# Designing a minibinder for a Gaiella occulta aldolase

The target was the putative 4-hydroxy-4-methyl-2-oxoglutarate aldolase from Gaiella occulta.

Target sequence: MDARIRPMWPGARVSGRAFTVRTPPGQHPSVKEALEIAGPGDVIVIDGAGFLERALWGDRLSLRAQERGIVGIVVDGAVRDVALIEELGFPVFAVASIPTAPQTDLAGEVGTVIECGGRRVEPGDLVVGDADGVVVVPAAAVDDVLGRLPRVAPPAGG

Starting binder: MTFPEALEAQLDKMHEEMMSGELTDKNFYLVEPDPDKSKEENAKAALSVIRFLFTLEYKKRNGQ

Computed backbone of the complex, before any changes:
Amino acid sequence: MDARIRPMWPGARVSGRAFTVRTPPGQHPSVKEALEIAGPGDVIVIDGAGFLERALWGDRLSLRAQERGIVGIVVDGAVRDVALIEELGFPVFAVASIPTAPQTDLAGEVGTVIECGGRRVEPGDLVVGDADGVVVVPAAAVDDVLGRLPRVAPPAGG
Amino acid sequence: MTFPEALEAQLDKMHEEMMSGELTDKNFYLVEPDPDKSKEENAKAALSVIRFLFTLEYKKRNGQ
């Protein structure tokens, strides 16, 4: 993904399967819908159109996501409550932070092919993020790549 | 051999296969190739993602 997609707190790391959202600028009805559908091991990936004037995500949604086993989010847009999100330990990757609340007037789409941080993201793609940014692995490639995982003996005494 | 040692050995082997043309399957080139980068630099970028995947899968299989 583009270099502008950054971890919102130091040491944020994420790995999970994409649950995709496309939302009109500054609108969060489809973001809230994603929280009802996404499940354990999912990373919510939000095409917020790079709109930075309203936050699409905050600490309350992060807490609810943790309760559902969602492992993090990636937002092509802005978020808020970064200090509280760091305290929760919930991984958030975004372009910026802003205190302004989202609007609730327009729905987008969930579970479609999107573009996030200049990267095509399909539902079920593997999303991996750390201090260097976010990478997307096509779902079809994951099993072929993991087939090369080296085998090692368990640690002695363990 | 430890997992870090086995991981680096496998990544080195895959790098050699990528450079020799034995490994050409696009499924192993997971980061969009940068046209301003060499073949080797793009292969190393793909292997950086593979390293992360292997580390995560190892942790999962060992209850971490």

All structures and binding outcomes described here were computed, and none was measured.

## The binder's loop and first helix

The first step, N27H in the binder's loop, made the modelled interaction stronger. Asparagine had rested on target A141 and hydrogen-bonded to D144, while histidine only grazed A141 and V145. Binder D25 was no longer close to target D144, so relief of charge repulsion may have helped. H27 was kept.

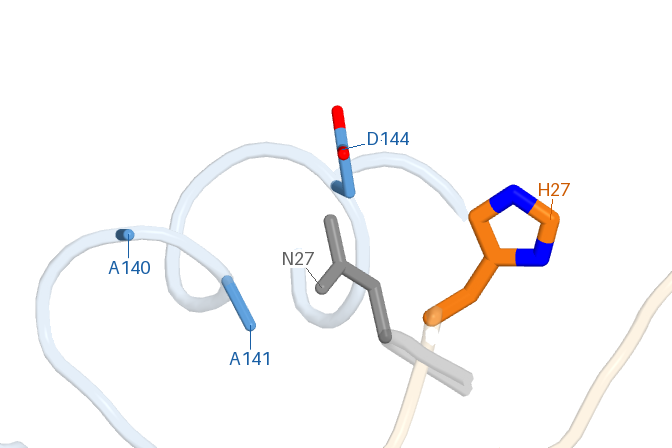
N27H beside target A141 and D144, with the old side chain gray, the new one orange and target residues blue. These views use one predicted model apiece and draw its polar contacts as dashes; only those that persist from model to model count as bonds in the text.

With Q10M, in the first helix, the modelled interaction became much weaker. Glutamine had lain against target R148 and P150 and hydrogen-bonded to the R148 backbone. Methionine cannot donate that bond, which may be why the variant had no reliable placement.

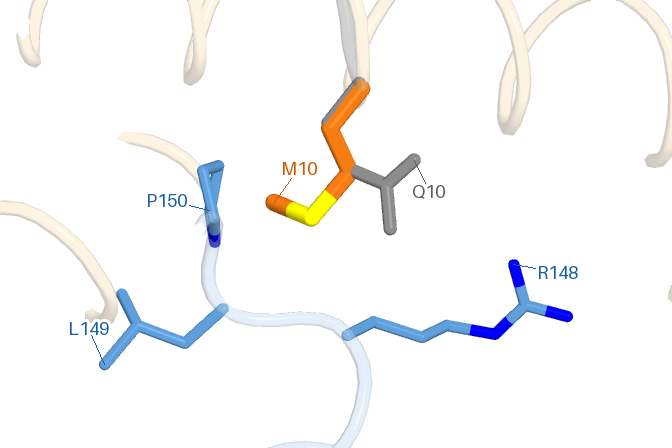
Q10M laid onto the earlier pose, near target R148, L149 and P150.

E17W+Q64N weakened the modelled interaction sharply, leaving the binding mode uncertain. E17, in the first helix, had formed a salt bridge with target R148, and the terminal Q64 a backbone hydrogen bond to target R13. Losing the charge pair is a plausible cause, but neither change was tested alone.

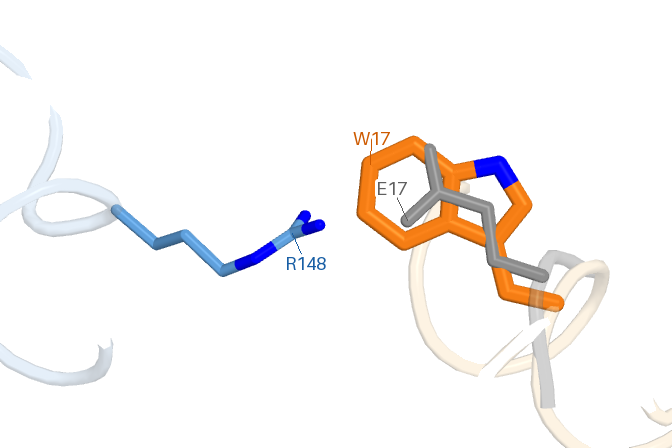
E17W laid onto the earlier pose, beside target R148.

F3L+E32L made the modelled interaction much stronger. In the first helix, F3 had covered target L149 and V152, whereas leucine just reached V152. In the loop, E32 had lacked a steady partner, but leucine settled against target A3, R4, I5 and G117.

The binder also shifted: its D25 formed a salt bridge with target R119, and its F28 moved from target V145 and R148 to V135 and V137. The credit cannot be divided between the changes, and both were carried forward.

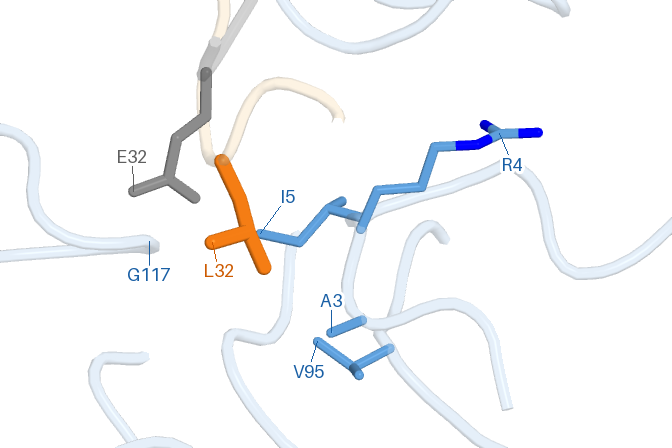
E32L near target A3, R4, I5 and G117, with the old binder laid onto the new pose.

## Around target R148 and the hydrophobic surface nearby

After M14Y, the modelled interaction was far weaker. Methionine in the first helix had lain against target R148, and a rigid ring may have fitted there less well than a flexible chain. The variant could not be placed with confidence.

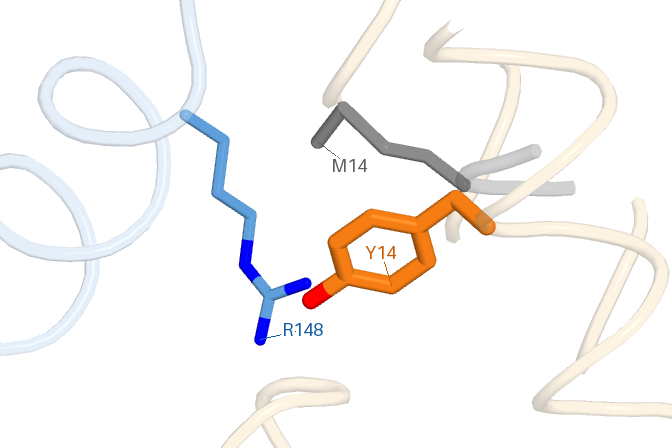
M14Y beside target R148.

L7F+L53I also gave a much weaker modelled interaction. In the first helix, L7 had skimmed target L149 and P150, and phenylalanine packed against L149. In the second helix, isoleucine retained the contacts of L53 with target L126 and L146 but traded V128 for V145. The binder shifted, losing its Q10 hydrogen bond and D25 salt bridge. Those losses may have outweighed the new packing, though neither change can be singled out.

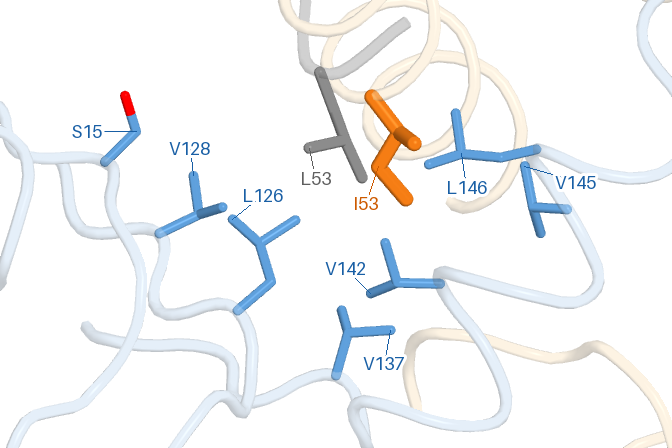
L53I among target L126, V128, V145 and L146.

The modelled interaction weakened greatly with A6P, and no dependable pose emerged. Alanine had sat against target P150. Proline lacks a backbone amide hydrogen and may have distorted the first helix.

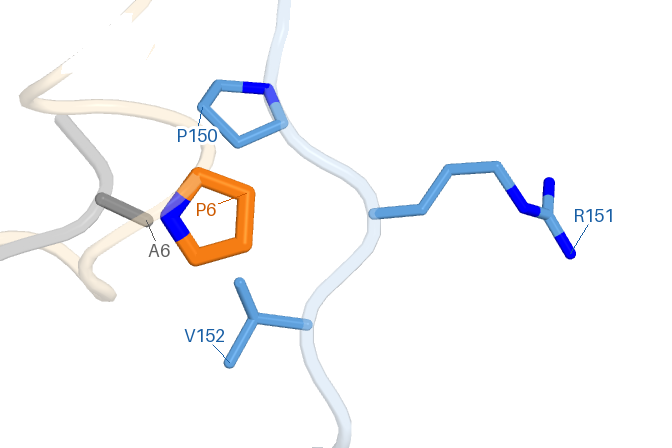
A6P laid onto the earlier pose, near target P150 and V152.

M14V left the modelled interaction much weaker, again without a trustworthy pose. Valine is shorter than methionine and less suited to a helix. Taken with the tyrosine result, this suggests that a long, unbranched side chain fits best against target R148.

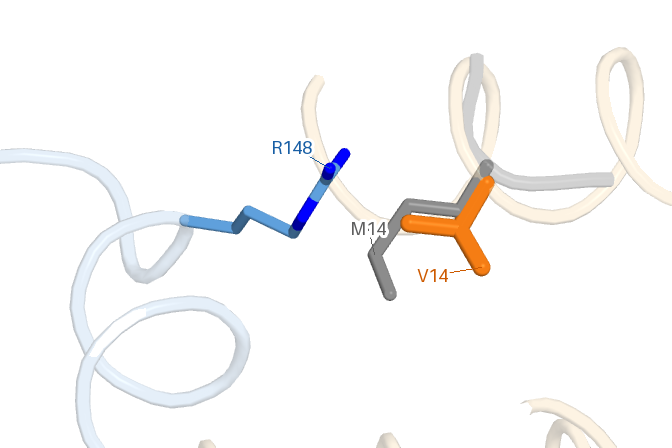
M14V laid onto the earlier pose, beside target R148.

L23W, in the loop, weakened the modelled interaction severely. Leucine had only brushed target R148, and the tryptophan variant had no clear position on the target. So light a contact explains little, though the large ring may have crowded the binder itself.

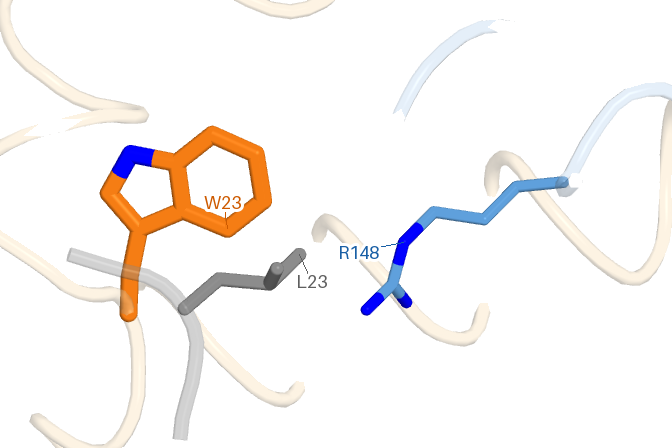
L23W laid onto the earlier pose, near target R148.

With L3A, the modelled interaction again became far weaker and the pose uncertain. Leucine's marginal contact with target V152 hardly accounts for that. Since phenylalanine had also supported binding in the predictions, this position may need some hydrophobic bulk.

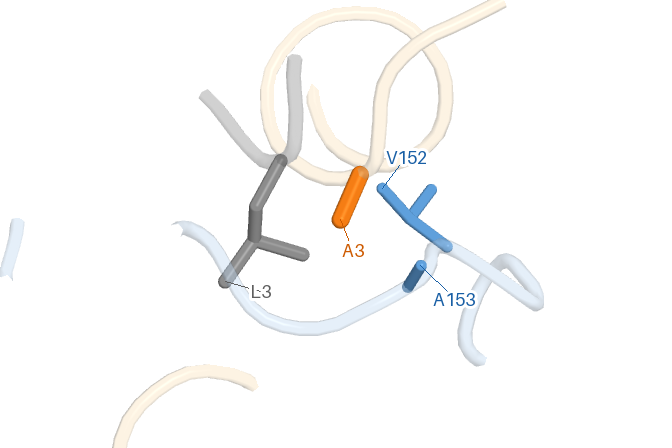
L3A laid onto the earlier pose, near target V152 and A153.

## The binder's loop along the target's strands

F28M produced a much weaker modelled interaction, with no convincing placement. The ring had rested on target V135 and V137. Methionine is hydrophobic too, so the broad, rigid shape of phenylalanine probably mattered on this strand.

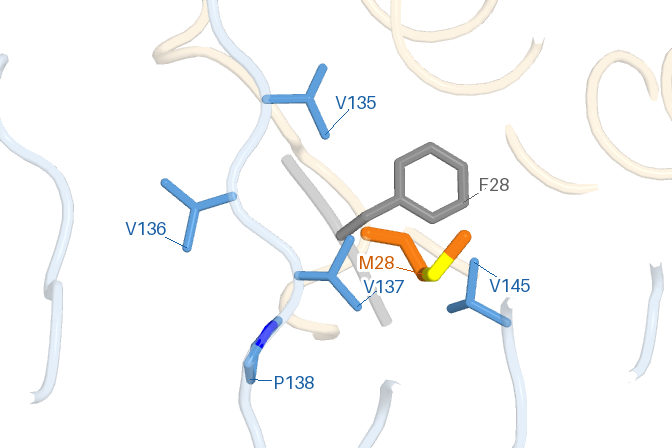
F28M laid onto the earlier pose, near target V135 and V137.

L32S made the modelled interaction stronger. Serine gave up leucine's packing on target A3 and I5 but stayed against R4 and G117. It hydrogen-bonded to the backbone of I5, and its own backbone paired with that of G117. Binder V31 also gained contact with target G117, and binder D34 with target R4.

A small polar residue apparently let the loop reach backbone groups that leucine had left unused. This became the best design so far.

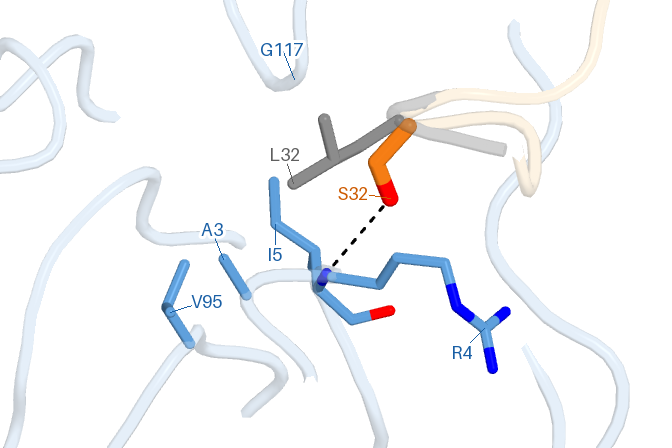
L32S beside target R4, I5 and G117.

The modelled interaction got much weaker with D25Y. Aspartate's salt bridge to target R119 disappeared, and tyrosine found no lasting partner. The binder shifted, its Y29 leaving target R119 and its F28 sliding back to target V145 and R148. The charge pair had probably helped to position the loop.

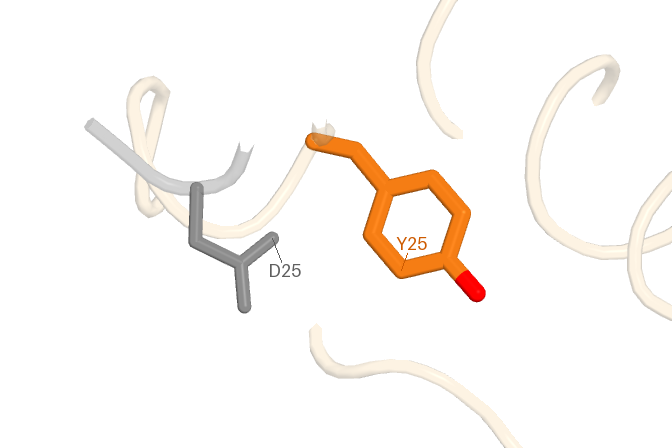
D25Y with the old binder laid onto the new pose and no target residue close enough to be drawn.

## The second helix and the adjoining loop

F52Y, in the second helix, left the modelled interaction essentially unchanged. Tyrosine kept the ring's contacts with target R13 and V128 but lost the one with D130. The hydroxyl offered no evident benefit, and phenylalanine stayed.

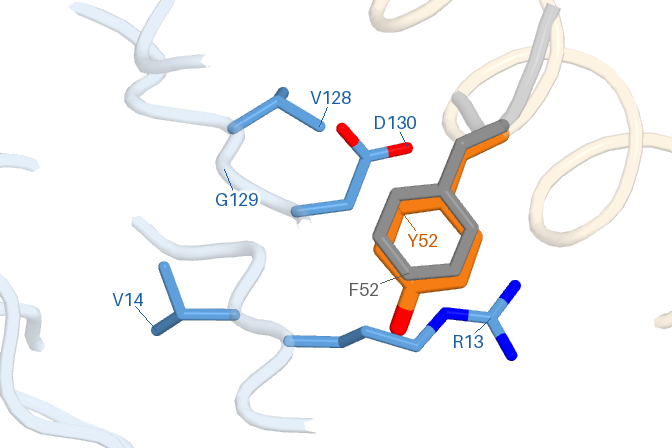
F52Y near target R13, V128 and D130.

V31F+F52R weakened the modelled interaction greatly. In the loop, V31 had nestled among target C116, G117, R119 and V134, pairing its backbone with V134, whereas phenylalanine met only V137. Arginine at binder position 52 lost target R13 and D130 and scarcely reached V128.

The binder shifted, losing the D25 salt bridge and the hold of F28 on target V135 and V137. Either excess bulk at position 31 or a positive charge near target R13 could have been responsible.

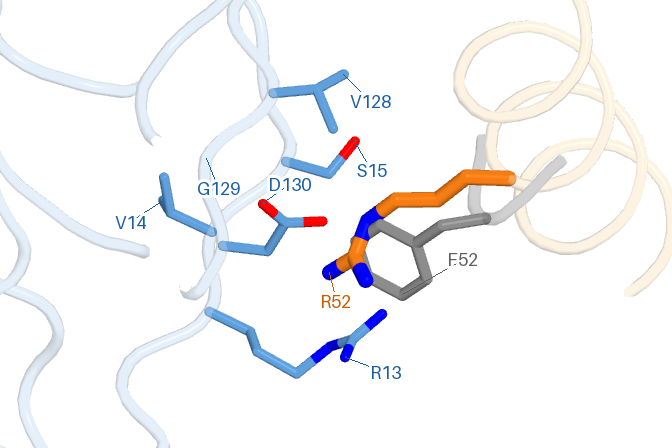
F52R near target R13, V128 and D130.

S32I gave a weaker modelled interaction. Isoleucine packed against target R4, I5 and G117 but lacked serine's hydrogen bonds, and binder V31 lost touch with target G117. As with leucine, hydrophobic contact seemed a poor substitute for bonding to the backbone.

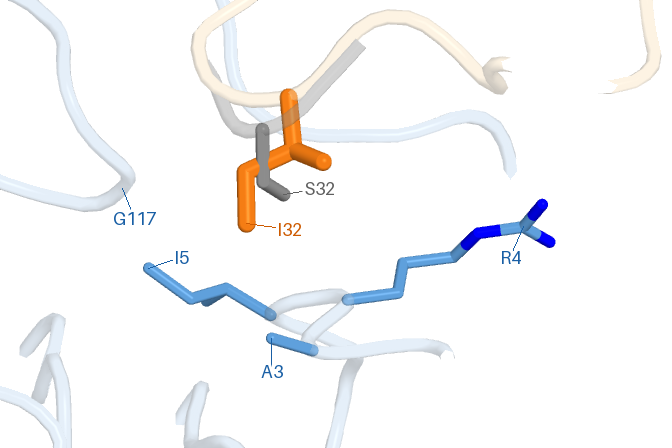
S32I beside target R4, I5 and G117.

## The first helix at target P150

A6G made little difference to the modelled interaction. Without alanine's methyl group, only a faint contact with target P150 remained, suggesting that this packing contributed little. Alanine was retained.

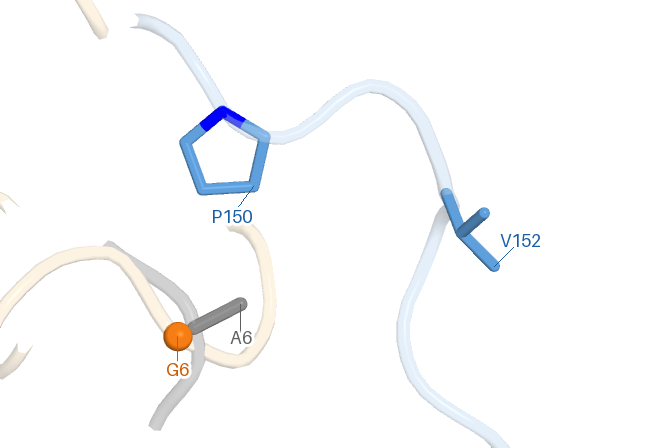
A6G near target P150 and V152.

With A6I, the modelled interaction stayed about the same. Isoleucine reached target V152 as well as P150, and binder Y58 moved from target L149 to V152. Binder F28 gained contact with target V145, and binder R61 a hydrogen bond to the target's L149 backbone. These additions brought no net gain, so alanine stayed. Position 6 seemed tolerant of size, which points to backbone geometry as the trouble with proline.

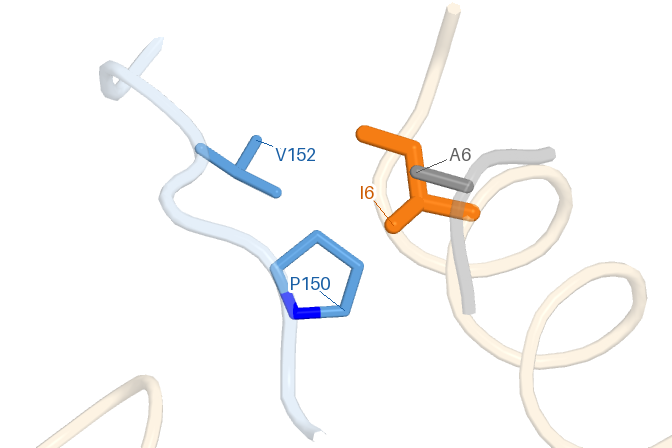
A6I near target P150 and V152.

## What the target wants

The best design overall came from the L32S step and carried F3L+N27H+E32S relative to the start. Its modelled interaction was much stronger than the starting binder's, and its interface was predicted with confidence.

Final binder: MTLPEALEAQLDKMHEEMMSGELTDKHFYLVSPDPDKSKEENAKAALSVIRFLFTLEYKKRNGQ

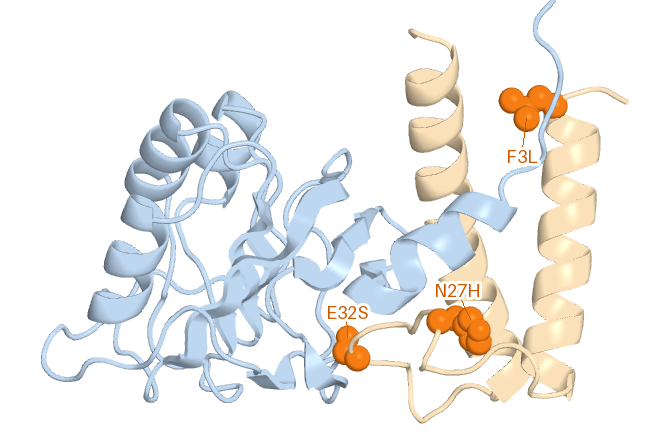
The final complex, with the target pale blue, the binder pale orange and the side chains that differ from the start shown as orange spheres.

Around target R148, the predictions favor a hydrogen-bonding glutamine at binder position 10, a flexible methionine at 14 and leucine over tryptophan at 23. Glutamate at 17 supplied a salt bridge, although it was never changed alone. Position 3 appears to need hydrophobic bulk, while position 6 accepts glycine, alanine or isoleucine.

In the binder's loop, they favor aspartate at 25 facing target R119, histidine over asparagine at 27, phenylalanine at 28 on target V135 and V137, and serine at 32 bonding to the backbone of target I5 and G117. Binder Y29 and V31 paired their backbones with target V136 and V134, an arrangement that looks worth preserving.

On the second helix, position 52 accepts either phenylalanine or tyrosine. Binder V49, L53, F54 and Y58 covered hydrophobic surface including target L126, V128, V135, V145, L146 and L149, though none was tested individually.

The predictions argue against proline at binder position 6, tyrosine or valine at 14, and trading the polar groups at 10, 25 or 32 for hydrophobic bulk. At those polar sites, they favor a well-placed hydrogen bond or salt bridge.